The cytochrome c subunit of the cytochrome bc1 complex poses a mixed chemical problem. Its site combines histidines and arginines with aliphatic and aromatic side chains, so a binder must cover nonpolar surface while leaving polar groups with suitable partners.

Target sequence: MKNTIRLAAVLLATTVSPVSAESDLRMGERLYQENCASCHGANLEGQPDWRTRLPNGRLPAPPHDASGHTWHHTDRVLFDIVKRGPAAIVGAGYESDMPGYEGVLTDDEITSIVDYIKSTWPDKERAFQSERTREDQQAKP

The starting design is a helical minibinder of 67 residues: MTVEEILEASLEATKKIYKETGNPKIEELANYEDWLLVQYRINDKAGSANDEEAIQEMKDKADELLN

The predicted pose of the binder on its target:
């Protein structure tokens, strides 16, 4: 009697479809900690005084949590920043301590990192960013 | 004037006012405007600049610090 009930409960738990979504977010979190956290913080808190240039003229790593500006950018911009790096995007000799990850991380891995960052945001910030992304996608022909 | 040129001109004016006054709120505004200009350039080069948002962010910060 008890064993059949426990078996049924275990089988139901193992068949719930969120497992795939959890796996992607766990990969994103792991890759964030391995590649991003040393500069952006293990808790996405960024560096102190992140809007003020360092003595070498470069900007410190900003937070990726709600206290920062990351949720103001579309998915496309966030992906491009990670893949290409700010220096390549801006050009004209702009200097940044953040590298581009093209050739280091795959497109899917970059997307998983962005998805992890977004998963940490409160509902208001996530909804704002989602709308900005939707608008950006609709503006494209 | 482009929005980039407007942000550049505002930053230069704010730096000048700070040099003349030494006001720490003006210094904070200059740092914010310098940072905002970098954000605008990143978005502009990616083809995703939002001109209205950039101007509004500058105005809101100035109002916060000076009012």
């Amino acid at each position: 009697m008890k064993n059949t009930i426990r078996l049924a409960a275990v089988l139901l738990a193992t068949t719930v479809s969120p497992v795939s979504a959890e796996s992607d977010l766990r990969m994103g979190e792991r890759l964030y900690q391995e590649n991003c956290a040393s500069c952006h913080g293990a808790n996405l808190e960024g560096q102190p005084d992140w809007r003020t240039r360092l003595p070498n003229g470069r900007l410190p790593a900003p937070p990726h949590d709600a206290s920062g500006h990351t949720w103001h950018h579309t998915d496309r911009v966030l992906f491009d920043i990670v893949k290409r790096g700010p220096a390549a995007i801006v050009g004209a000799g702009y200097e940044s301590d953040m590298p581009g990850y093209e050739g280091v991380l795959t497109d899917d891995e970059i997307t998983s990192i962005v998805d992890y960052i977004k998963s940490t945001w409160p509902d208001k910030e996530r909804a704002f960013q989602s709308e900005r992304t939707r608008e950006d996608q609709q503006a494209k022909p | 004037m482009t929005v980039e040129e407007i942000l550049e001109a505002s930053l230069e004016a704010t730096k000048k006012i700070y040099k003349e006054t030494g006001n720490p709120k003006i210094e904070e505004l200059a740092n914010y405007e310098d940072w905002l200009l970098v954000q605008y350039r990143i978005n502009d080069k990616a083809g995703s600049a939002n001109d209205e948002e950039a101007i509004q962010e500058m105005k809101d910060k100035a109002d916060e610090l000076l009012n």

Every structure and outcome here is computed by a predictive model, and none is measured. Each round compares one change with the baseline, the best design so far.

## Round 1: position 39

Looking at Q to H at position 39, the predicted binding verdict is unfavorable. Q39, in the binder's second helix, only grazes target H73. The histidine cannot be placed reliably, so contacts do not explain the loss. Glutamine stays.

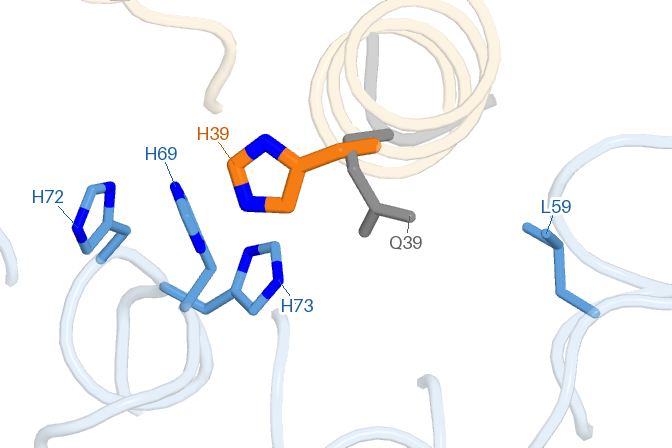
Q to H at position 39 near target H69 and H73, with the old side chain gray, the new one orange and target residues blue. The close-ups each come from a single predicted structure, whose polar contacts are dashed; some don't hold up in repeat predictions, and the text doesn't count them.

## Round 2: position 41

Once R to K at position 41 is introduced, the binder is predicted to be neither tighter nor weaker. Both side chains rest on target V90 from the second helix, suggesting that either hydrocarbon stem serves. The baseline keeps arginine.

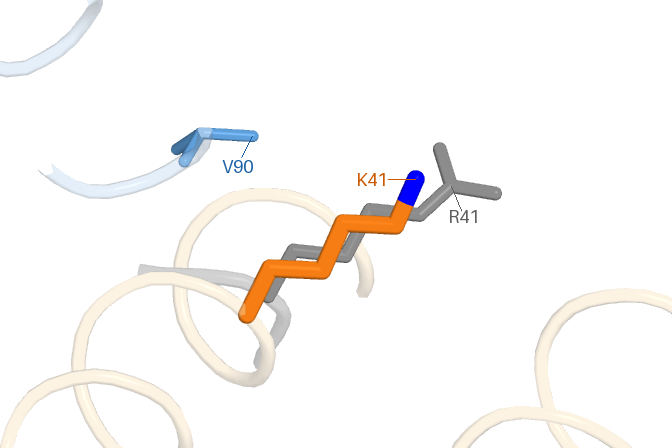
R to K at position 41, with target V90.

## Round 3: position 57

For E to M at position 57, the model expects binding to rise. This third-helix residue trades a hydrogen bond to target H69 for packing against it. Binder Q39 also settles against H69, while binder K61 approaches the like-charged target R51. Nonpolar cover may suit this histidine better than a carboxylate does. M57 enters the baseline.

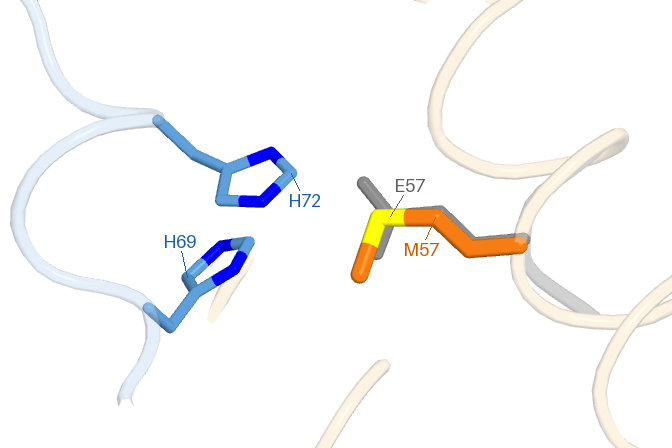
E to M at position 57, with target H69 and H72.

## Round 4: position 53

The binder bearing E to N at position 53 is predicted to engage the target far less tightly than the baseline does. From the third helix, E53 makes a hydrogen bond to target H72 and a salt bridge with target R132. Asparagine's placement is uncertain, but a shorter, neutral side chain probably cannot replace both links. E53 remains.

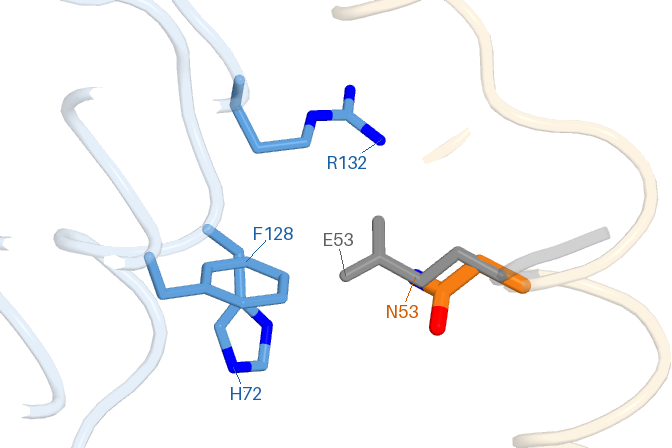
E to N at position 53, with target H72, F128 and R132.

## Round 5: position 48

With S to H at position 48, computed affinity worsens. The serine, in a binder loop, hydrogen-bonds to target D136. Histidine bonds to target R76 and D136 and lies against both, as well as V77, while binder K61 no longer sits near target R51. These apparent gains do not explain the result, although the ring's bulk may carry a cost. The change is dropped.

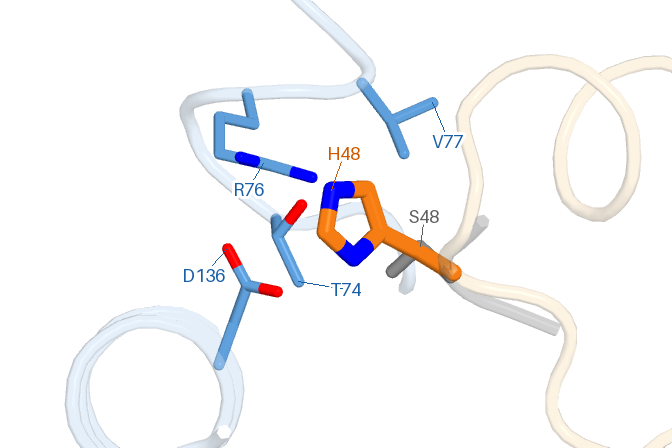
S to H at position 48, with target R76, V77 and D136.

## Round 6: position 43

For N to D at position 43, the predicted verdict is strongly favorable. Both residues hydrogen-bond to target H73 from the second helix, but a carboxylate is plausibly the stronger acceptor. Binder Q39 gains its own hydrogen bond to H73, and the close approach of binder K61 to target R51 disappears. D43 is carried forward.

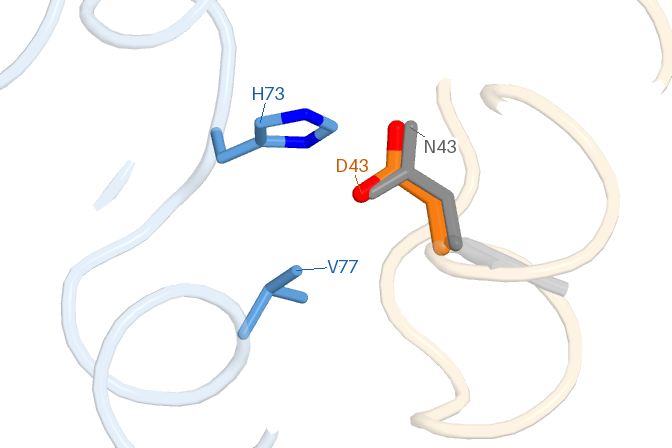
N to D at position 43, with target H73 and V77.

## Round 7: position 31

Once N to Q at position 31 is introduced, modelled binding stays about the same. On the second helix, asparagine skims target R51 and T52, whereas the longer glutamine lies against T52 and hydrogen-bonds to it. The new bond may merely repay the cost of displacing water. N31 stays.

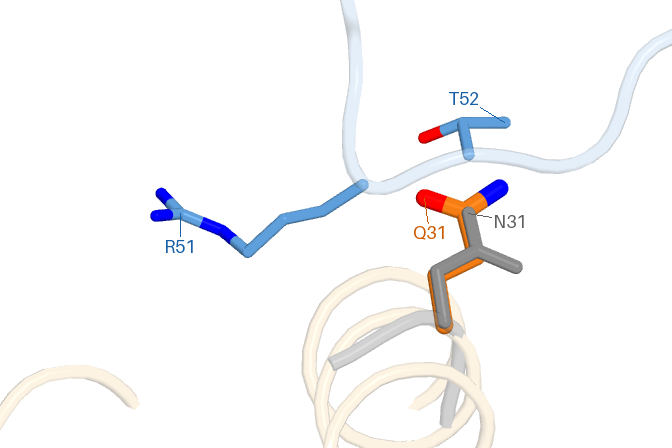
N to Q at position 31, with target R51 and T52.

## Round 8: position 57

For M to E at position 57, the model expects binding to fall. Packing against target H69 reverts to a hydrogen bond. This mirrors round 3 and suggests that the preference for nonpolar contact persists with binder D43 present. Methionine is retained.

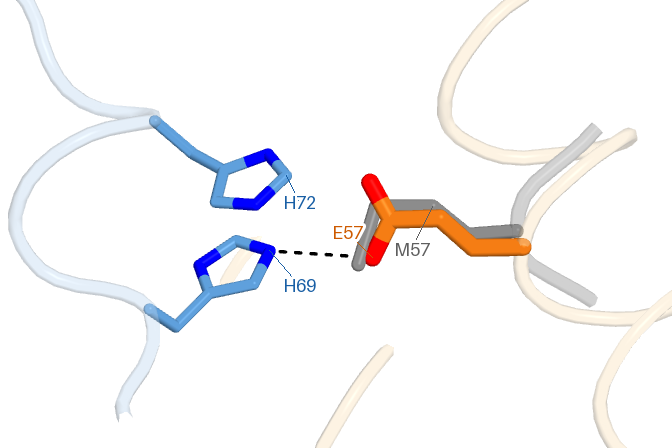
M to E at position 57, with target H69 and H72.

## Round 9: position 50

The binder bearing N to Y at position 50 is expected to engage the target about as tightly as the baseline does. The loop asparagine makes only glancing contact with target R132, while tyrosine leans against it. The extra contact apparently adds little, and N50 remains.

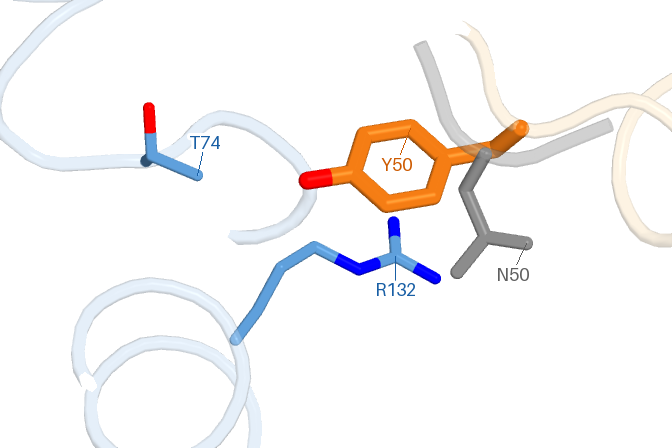
N to Y at position 50, with target T74 and R132.

## Round 10: position 39

With Q to T at position 39, predicted affinity worsens sharply. Threonine preserves glutamine's packing against target H69 but loses the hydrogen bond to target H73. It is probably too short to span both histidines, and its branching is less suited to a helix. Q39 is kept.

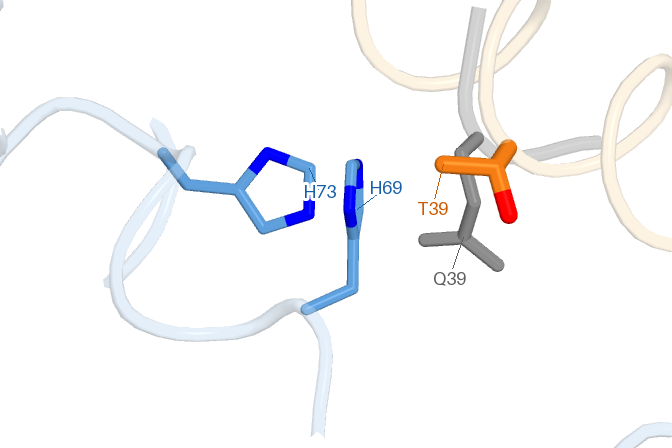
Q to T at position 39, with target H69 and H73.

## Round 11: position 42

Looking at I to S at position 42, the computed verdict is strongly unfavorable. Isoleucine, on the second helix, sits against target I81, whereas serine only brushes target H73, V77, I81, I89 and V90. The binder shifts, its K45 leaves target I89, and its A46 loses a backbone hydrogen bond to target R76. Nonpolar bulk here seems to seat this end of the helix. I42 stays.

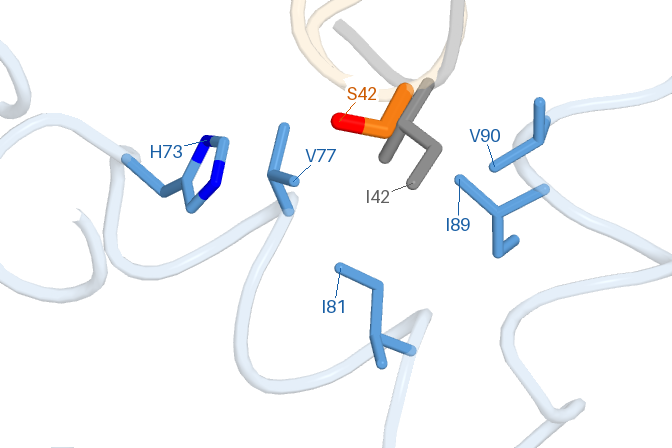
I to S at position 42, with target I81, I89 and V90.

## Round 12: position 35

Once W to Q at position 35 is introduced, the design becomes a weaker binder in the prediction. The second-helix tryptophan covers target W50, R51 and H69, and glutamine retains only W50 and H69. Binder M57 also loses its contact with H69. New packing by binder N31, Q39 and E53 against target R51, H73 and F128, respectively, apparently cannot make up for the broad ring. W35 remains.

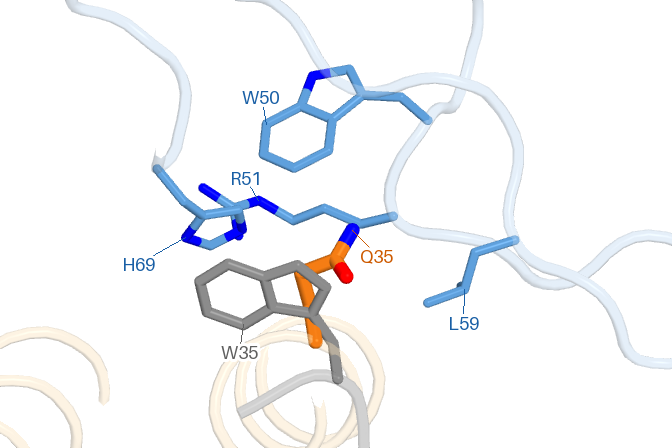
W to Q at position 35, with target W50, R51 and H69.

## Round 13: position 48

For S to L at position 48, the model expects binding to fall steeply. In this baseline, serine lightly touches target T74, R76, V77 and D136, and leucine presses against all but V77. The added contact does not itself explain the loss, but leucine, like histidine, may be too large for this loop position. The change is discarded.

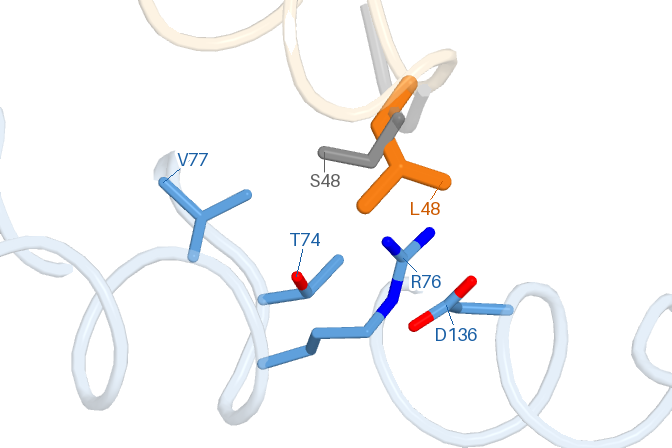
S to L at position 48, with target T74, R76 and D136.

## Round 14: position 48

The binder bearing S to V at position 48 is predicted to engage the target more tightly than the baseline does. Valine turns serine's faint contacts with target T74 and D136 into packing, and binder N31 comes to rest on target T52. Unlike histidine and leucine, valine does not press on target R76, so it may fill the space without crowding it. V48 joins the baseline.

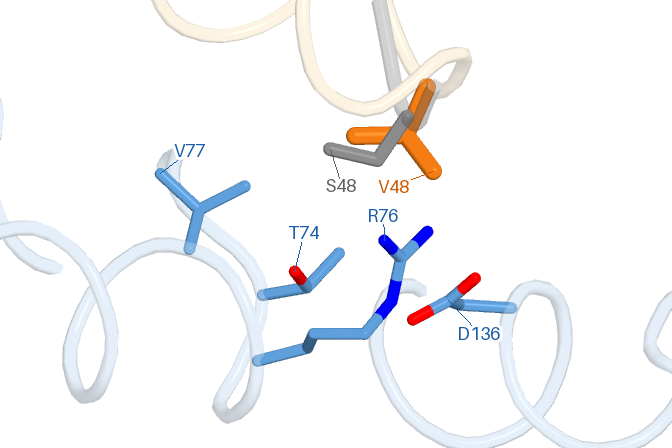
S to V at position 48, with target T74, R76 and D136.

## Round 15: position 50

With N to D at position 50, predicted affinity is essentially maintained. Asparagine now lies against target R132, and aspartate keeps that contact while adding a salt bridge. Competition from water may offset the attraction. As with tyrosine, the position appears tolerant, and N50 stays.

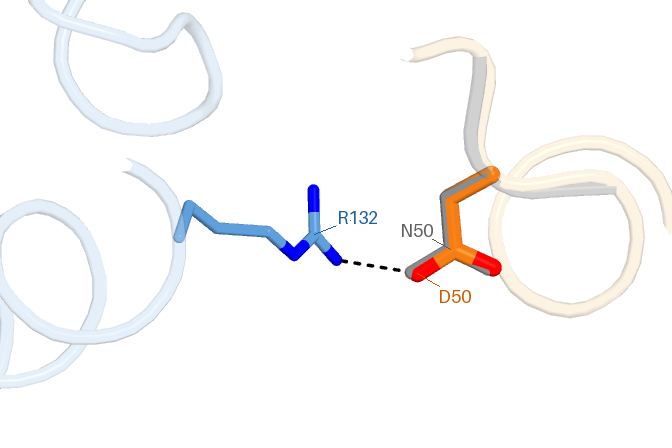
N to D at position 50, with target R132.

## Round 16: position 38

For V to G at position 38, the predicted verdict is strongly unfavorable. Valine, on the second helix, nestles against target L59 and Y94. Glycine makes no lasting contact, and binder D34 stops packing against target R53. Lost nonpolar cover and a more flexible helix probably both contribute. V38 is retained.

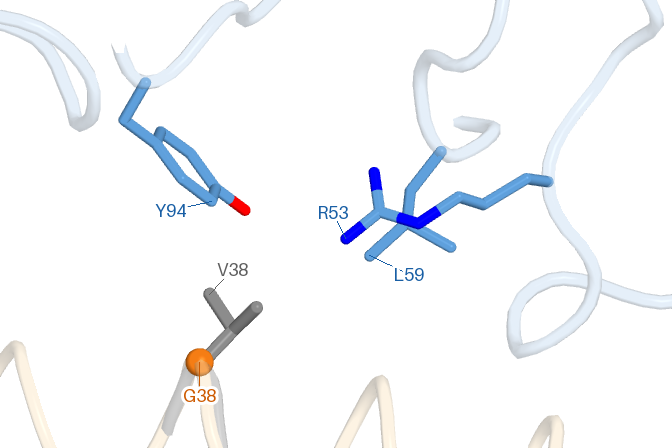
V to G at position 38, with target R53, L59 and Y94.

## What the site favors

The best design of the series has this sequence: MTVEEILEASLEATKKIYKETGNPKIEELANYEDWLLVQYRIDDKAGVANDEEAIQMMKDKADELLN

It carries E to M at position 57, N to D at position 43 and S to V at position 48. Its interface is modelled with confidence, and it is predicted to bind far better than the starting design.

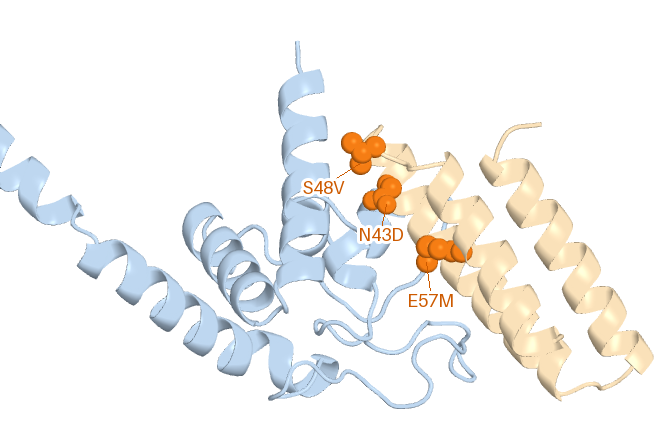
The whole complex, with the target pale blue, the binder pale orange and the changed side chains D43, V48 and M57 as orange spheres.

The predictions favor a second helix that carries much of the interface through nonpolar side chains: a broad aromatic at position 35 for target W50, R51 and H69, a branched aliphatic at 38 for target L59 and Y94, and another at 42 for target I81, I89 and V90.

They also favor a different treatment for each target histidine. H69 is better served by methionine than glutamate at binder position 57. H73 pairs with glutamine at 39 and aspartate at 43, while H72 shares glutamate at 53 with target R132. In the binder loop, position 48 does best with compact valine. Positions 31, 41 and 50 tolerate the alternatives tried, even though some add contacts.

By these predictions, the choices to avoid are shrinking the nonpolar side chains at 35, 38 or 42, replacing Q39 with histidine or threonine, putting asparagine in place of the acids at 43 or 53, and placing a residue as large as leucine or histidine at 48.